Designing a minibinder against the bacterial UPF0213 protein in the ldhD 5' region

Target sequence: MEAPSENGFYFYVLWCADQTLYTGYTVNLKQRVARHNSGQGAKYTRVPKRRPVQLLYYESFENQHDAMSAEYFFKKQSRKEKLKYLKNNGVIVTTFSH

Starting binder sequence: MKEEIKERLLELLNEAYELVKKQGRENRAEYVEILIKDAKNDPEKVIKDAIFFFKVMQSEVENITKEDFEEYKEFEKEMKKLLKKLQ

Structure prediction before any mutation:
Amino acid sequence: MEAPSENGFYFYVLWCADQTLYTGYTVNLKQRVARHNSGQGAKYTRVPKRRPVQLLYYESFENQHDAMSAEYFFKKQSRKEKLKYLKNNGVIVTTFSH
Amino acid sequence: MKEEIKERLLELLNEAYELVKKQGRENRAEYVEILIKDAKNDPEKVIKDAIFFFKVMQSEVENITKEDFEEYKEFEKEMKKLLKKLQ
């Protein structure tokens, strides 16, 4: 999924290279994804095995409260619930056995 | 009375901004910066958004110290006091 370059209030979900999900909030999604991939993002994505990250899903909001609220509630979901939410929004991930 | 509430609100938000900034949490500091900008024009909304923000910061315990957790808890408590005074 291609990140918008314009400023806004974004809730977003990354697919990490270790097949884990990262949930975030930002005002500049394109820049934030680039920072994750450069190792200058969150503690979670600074671990080399988790990069590169892939923008899996995002929603834009009219204000920062609603975007961060979406982030907060999504973070609390189980992996199964997160994947179901993504599927219901047309996002399907393929897991690979190692 | 309203002016005193706005002054206390700004004091708390600036303290929180410095704490979040020291933690290197740039996106969280950005959130507080917007609260500071809006505080005088819409203090009730800012107080409510701040209460939510401090709950979020408390829930991220693996990214903060026990001292930081207690500070965010105290910020939430102080914001709730301000909300009661305003309503």

All structures and binding effects described here come from computation, not from measurement.

1. The interface with the target after Glu33→Met is predicted to be about as stable as before. Binder position 33, in helix 2, makes no steady contact with the target as either glutamate or methionine, which probably explains why exchanging a charge for a hydrophobic side chain matters little. The starting design is kept.

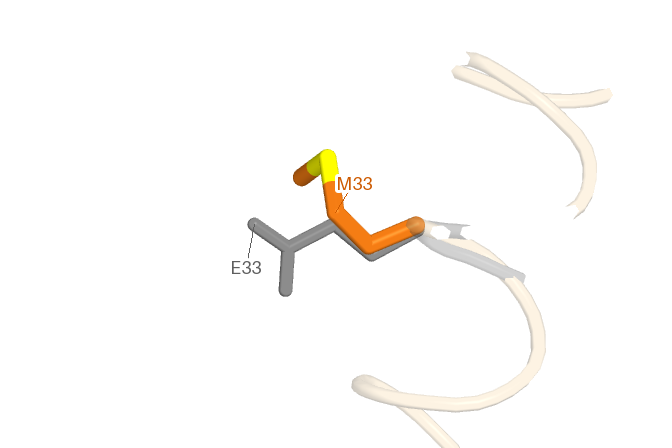
Glu33→Met, with the old side chain in gray and the new one in orange; target residues, blue in these close-ups, are too distant to appear here. Here and below, any dashes link polar atoms that lie close in one sampled model; some don't hold up in repeat predictions, and the text doesn't count them.

2. The predicted outcome of Phe53→Tyr/Val56→Leu is a strongly destabilized complex. In the binder's helix 3, Phe53 lies against target Met68 and Val56 against target Tyr72. The variant has no reliably modelled binding position. An added hydroxyl and a longer aliphatic side chain may crowd these contacts, though their effects cannot be separated. Neither is kept.

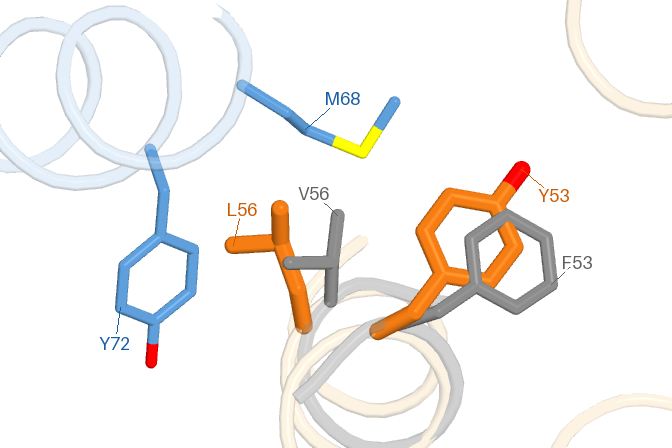
Phe53→Tyr/Val56→Leu laid onto the earlier design's pose, with target Met68 and Tyr72.

3. On this prediction, Phe52→Tyr would make binding much weaker. Binder Phe52, in helix 3, rests against His65, Met68, Ser69 and Tyr72 along a target helix. Adding just a hydroxyl leaves the binder without a dependable placement, suggesting that the site lacks room or a hydrogen-bond partner for it. Phe52 stays.

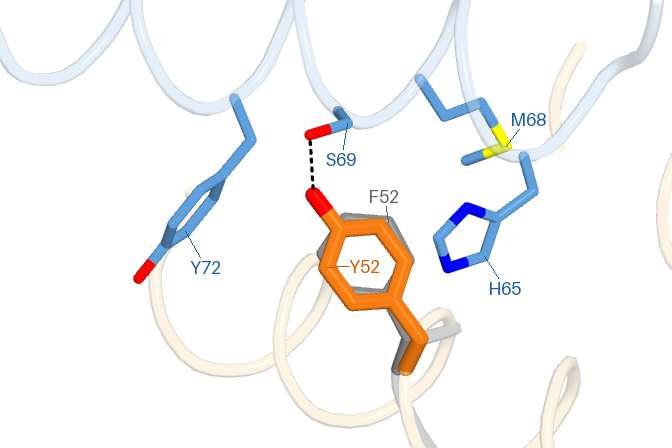
Phe52→Tyr beside target His65, Met68, Ser69 and Tyr72.

4. In terms of predicted binding, the Val56→Asp/Glu60→Asp/Asn63→Gln variant is severely impaired. Binder Val56 originally contacts target Tyr72. In the following loop, Glu60 forms a salt bridge with target Lys75, despite lying near the like-charged target Glu71, and Asn63 grazes target Lys43. No clear binding arrangement emerges for the variant. A charge at a hydrophobic contact and a shorter reach toward the lysine are both plausible causes, and the set is discarded.

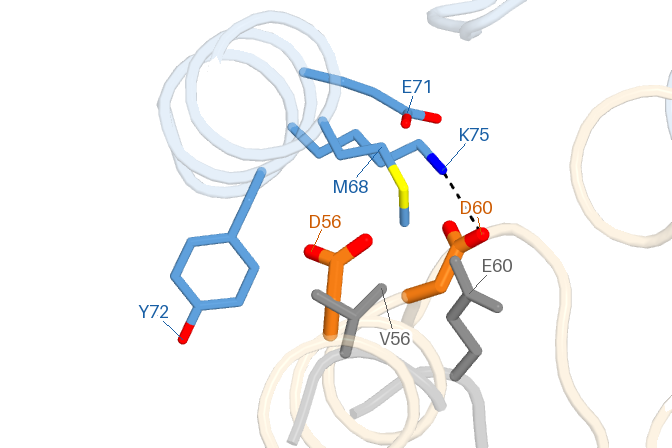
Val56→Asp and Glu60→Asp near target Met68, Glu71, Tyr72 and Lys75.

5. The Phe52→Trp variant is expected to bind far less strongly than the best design so far. Tryptophan is aromatic but bulkier than the binder phenylalanine that fits against target His65, Met68, Ser69 and Tyr72, and the modelled complex becomes uncertain. Together with the tyrosine result, this suggests a snug site that tolerates neither extra size nor a polar group on the ring. Phe52 again stays.

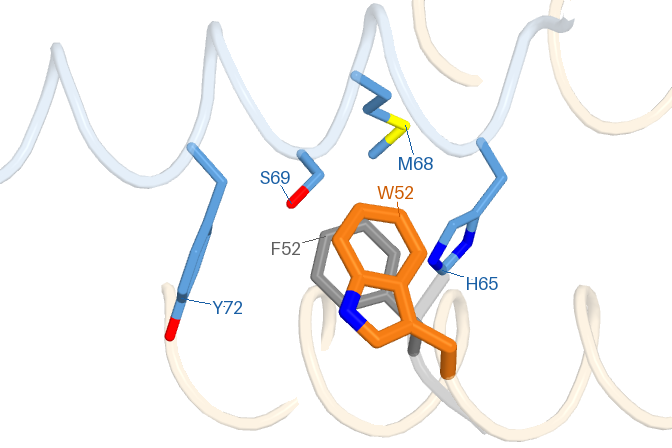
Phe52→Trp beside target His65, Met68, Ser69 and Tyr72.

6. For Glu26→Val/Phe52→Trp/Glu60→Asp, the prediction is greatly reduced binding. Valine cannot form the salt bridge between binder Glu26, in helix 2, and target Arg35, while aspartate shortens the side chain that reaches target Lys75. The variant's placement is unresolved. Because Trp52 alone has a similar effect, little can be learned about the other two mutations, and none is kept.

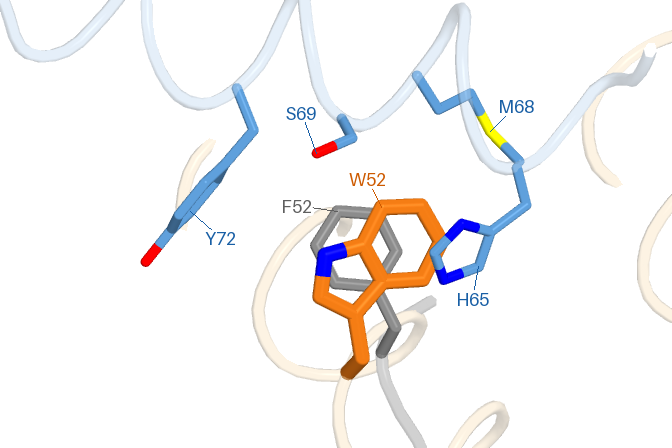
The Phe52→Trp mutation of this variant, with target His65, Met68, Ser69 and Tyr72.

7. The interface after Tyr31→Ser/Asp49→Asn/Glu60→Ala is predicted to be less stable. Binder Tyr31, in helix 2, lies against target Gln64, His65 and Met68 and makes a backbone hydrogen bond with Gln64. Binder Asp49, in helix 3, also touches target His65. The variant gives up the aromatic ring, the charge beside the histidine and the acid that pairs with target Lys75, and it cannot be positioned with confidence. Any of these losses could contribute, and the starting design remains.

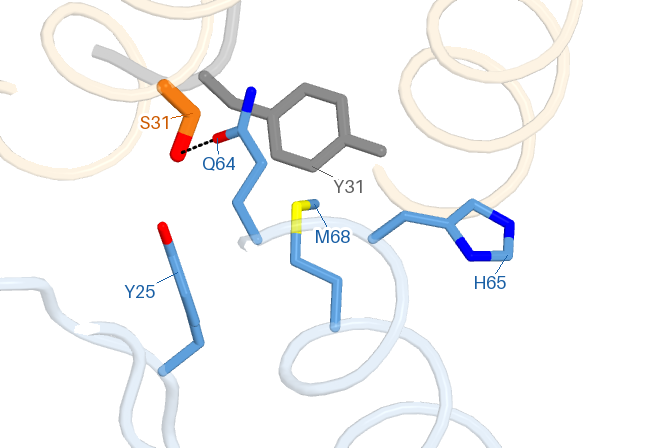
Tyr31→Ser near target Tyr25, Gln64, His65 and Met68.

8. The computed outcome of Tyr31→Glu/Ile34→Leu is a greatly destabilized complex. Both binder residues originally meet target Gln64 from helix 2, and the variant has no well-defined contacts to compare. Glutamate puts a charge where a ring covers target Met68, which seems the likelier problem, but leucine's different branching could also matter. Both are set aside.

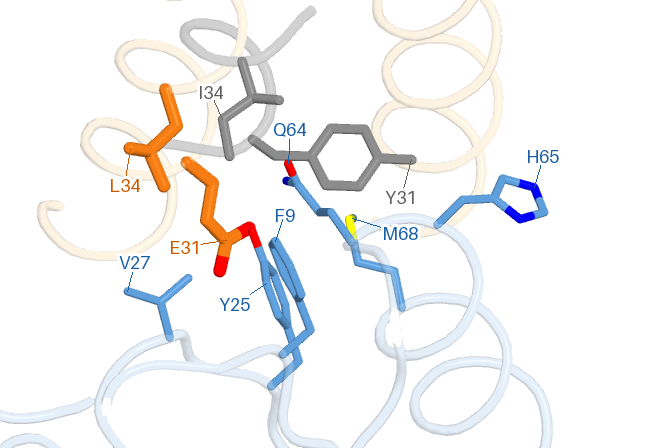
Tyr31→Glu/Ile34→Leu with target Phe9, Tyr25, Val27, Gln64, His65 and Met68.

9. By this prediction, Tyr31→Phe/Leu35→His would weaken binding greatly. Phenylalanine preserves the ring at binder position 31 but removes its hydroxyl. Histidine introduces a polar ring one helical turn away, where Leu35 only brushes target Gln64. With no reliable model of the complex, it is unclear whether the hydroxyl is needed or the histidine disturbs the binder. Neither is adopted.

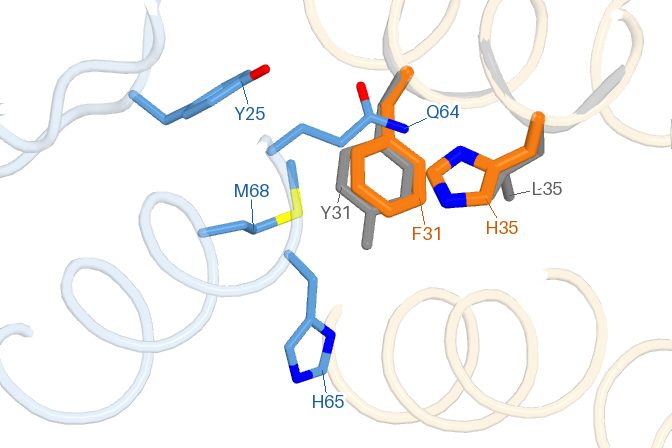
Tyr31→Phe/Leu35→His laid onto the earlier design's pose, with target Tyr25, Gln64, His65 and Met68.

10. As for predicted binding, the variant with Glu71→Ile in the binder is improved. This position, in helix 4, makes no steady target contact before or after the mutation. Elsewhere, binder Val56 gains contact with target Met68. The isoleucine may act indirectly by adjusting how the binder's helices sit together, but the contacts do not establish a cause. This becomes the best design so far.

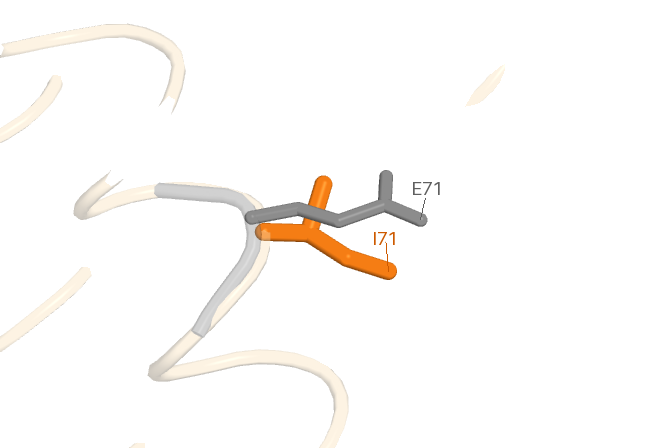
Binder Glu71→Ile, with no target residue near enough to be drawn.

11. The Glu26→Phe/Phe52→Tyr variant is predicted to bind much less strongly than the best design so far. It removes the binder's acidic partner for target Arg35 and again adds a hydroxyl to the ring facing target His65, Met68 and Ser69. No settled binding position results. Tyr52 could account for this by itself, as in variant 3, so the role of position 26 stays open. Only Ile71 is carried forward.

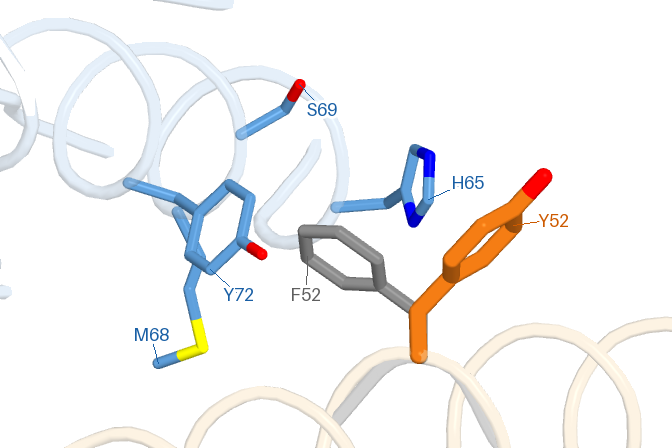
Phe52→Tyr laid onto the earlier design's pose, with target His65, Met68, Ser69 and Tyr72.

12. For Asn27→Asp/Glu30→Gln, the prediction is enhanced binding. Both positions are in the binder's helix 2. Asn27 hydrogen-bonds to the backbone of target Tyr25 and touches target Arg32; Asp27 instead rests against both residues and forms a salt bridge with the arginine. Binder Glu30 only skims target Thr26, Val27 and Gln64, whereas Gln30 settles against Val27. Moving the negative charge toward the arginine and away from the valine plausibly helps, although neither mutation is tested alone. Both are kept.

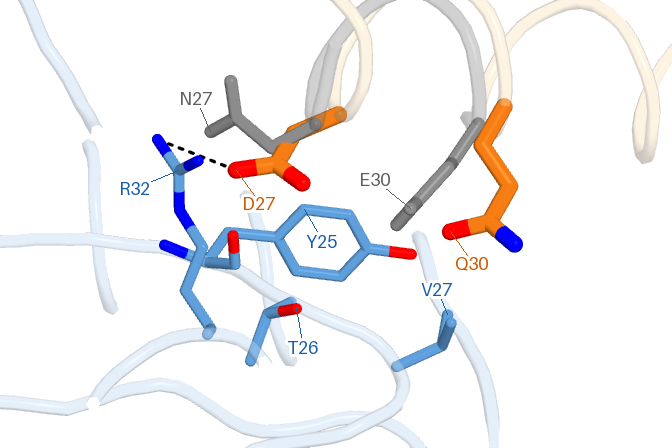
Asn27→Asp/Glu30→Gln with target Tyr25, Thr26, Val27 and Arg32.

13. The interface after Gly24→Asn/Arg25→Phe/Asn63→Asp is predicted to be more stable. Binder loop positions 24 and 25 have no steady target contact in either form. In another loop, Asn63 only grazes target Lys43, but Asp63 lies against target Tyr22 and hydrogen-bonds to it and to the backbone of target Lys43 and Tyr44. A carboxylate is well suited to accepting bonds from a hydroxyl and backbone NH groups, making it a likely, though unproven, source of the gain.

Other contacts shift too. Binder Asp27 gains target Val27 but loses its salt bridge, Arg28 moves from target Met68 to Tyr25, Gln30 leaves target Val27, and Ser59 meets target Tyr72. All three mutations join the best design so far.

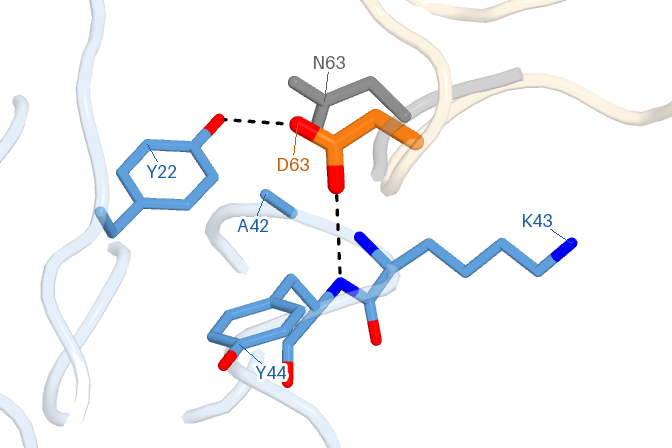
Asn63→Asp, with the old binder laid onto the new pose, beside target Tyr22, Ala42, Lys43 and Tyr44.

14. The predicted outcome of Lys55→Ala/Asp63→Ala is a strongly destabilized complex. Binder Lys55, in helix 3, lies against target Tyr72, which alanine hardly reaches. Ala63 loses all the hydrogen bonds of Asp63. Binder Val56 also leaves target Met68, and Glu62 leaves target Tyr44. New contacts from binder Tyr31 to target His65 and from Ile64 to target Lys43 apparently do not compensate. Either truncation could be responsible, and neither is kept.

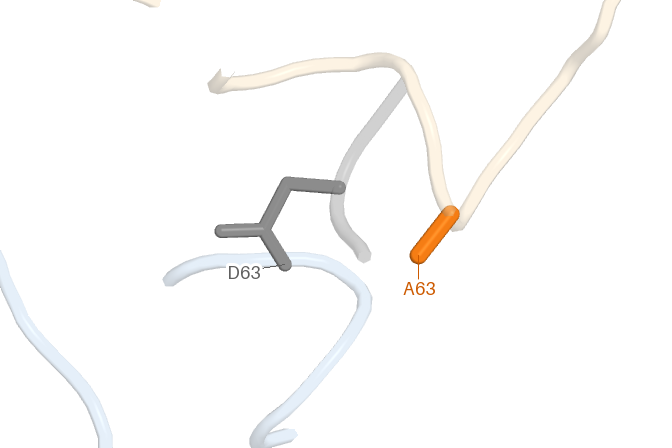
Asp63→Ala, with the old binder laid onto the new pose and no target residue near enough to be drawn.

15. On this prediction, Asp27→Gln/Glu60→Ala/Asp63→Glu would make binding much weaker. Binder Asp27 contacts target Tyr25, Thr26 and Val27 and hydrogen-bonds to Thr26; Gln27 retains only the valine contact. Ala60 loses the salt bridge to target Lys75. Glu63 still bonds to target Tyr22 and now touches Ala42, but misses the backbone of Lys43 and Tyr44, suggesting that length matters as well as charge. Although binder Tyr31 gains target His65 and Phe52 gains target Tyr72, the set is discarded.

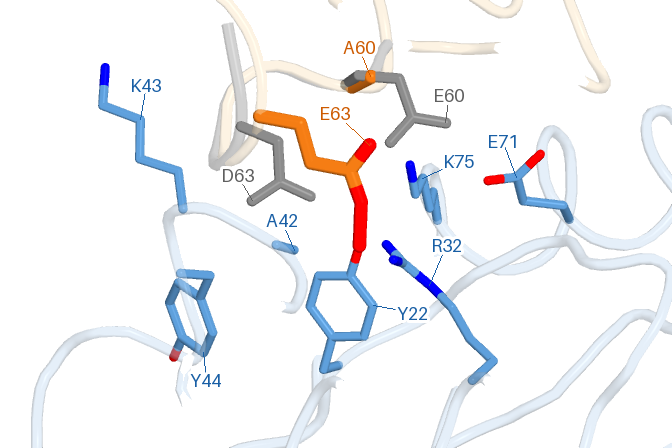
Glu60→Ala and Asp63→Glu with target Tyr22, Arg32, Ala42, Lys43, Tyr44, Glu71 and Lys75.

16. In predicted binding, the Phe53→Met variant is severely impaired. Binder Met53 still touches target Met68, so the contact alone does not explain the result. A rigid, nonpolar ring may support the interface better than a flexible chain does. Consistent with a wider shift, binder Arg28 moves from target Tyr25 to Met68, Gln30 replaces Asp27 against target Val27, Tyr31 regains its backbone hydrogen bond with target Gln64, and Ser59 leaves target Tyr72. Phe53 stays.

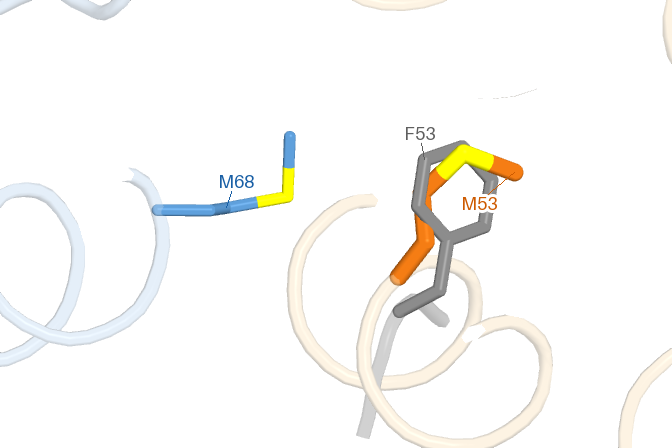
Phe53→Met beside target Met68.

17. The Asp27→Gly/Ile64→Met/Thr65→Glu variant is expected to bind far less strongly than the best design so far. Binder Gly27 loses the hydrogen bond to target Thr26, barely reaches the target and may loosen helix 2. In the binder loop, Ile64 and Thr65 only brush target Lys43, whereas Met64 lies against Lys43 and Tyr44 and Glu65 forms a salt bridge with Lys43. However, binder Asp63 loses its bond to the backbone of target Tyr44. The new contacts seem not to repay these losses, and none of the mutations is kept.

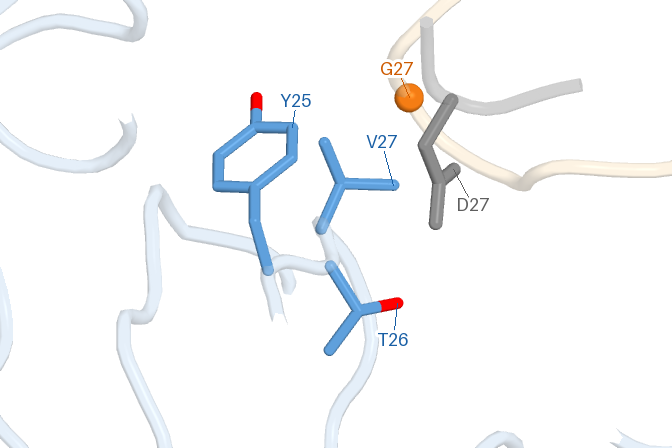
Asp27→Gly near target Tyr25, Thr26 and Val27.

The best design overall is variant 13, which carries Gly24→Asn/Arg25→Phe/Asn27→Asp/Glu30→Gln/Asn63→Asp/Glu71→Ile. It is predicted to bind far better than the starting design, and its interface is modelled with confidence.

Final binder sequence: MKEEIKERLLELLNEAYELVKKQNFEDRAQYVEILIKDAKNDPEKVIKDAIFFFKVMQSEVEDITKEDFEIYKEFEKEMKKLLKKLQ

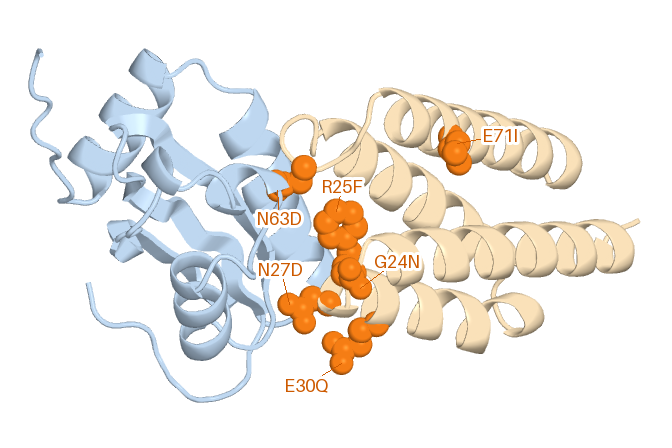
The final complex, with the target in pale blue, the binder in pale orange and side chains that differ from the start as orange spheres.

The predictions favor a binder that covers the target helix from Gln64 to Tyr72 with closely fitted side chains. The clearest preferences are for phenylalanine at binder position 52, against target His65, Met68 and Ser69, and at position 53, against Met68. Binder Tyr31 covers target Gln64 and Met68, while Lys55, Val56 and Ser59 meet target Tyr72, although none of these is tested alone.

Around this center, the predictions favor short acidic side chains that can accept hydrogen bonds: binder Asp27 at target Thr26, and Asp63 at target Tyr22 and the Lys43–Tyr44 backbone. Their support comes from combined mutations. The final model also keeps salt bridges from binder Arg28 to target Glu71 and from binder Glu60 to target Lys75. Away from the interface, isoleucine is preferred to glutamate at binder position 71.

The mutations to avoid, on these predictions, are tyrosine or tryptophan at binder position 52 and methionine at 53. Combinations that replace Tyr31 or Val56, or that lengthen or remove the side chains of Asp27 and Asp63, are also disfavored, even when they create new contacts elsewhere.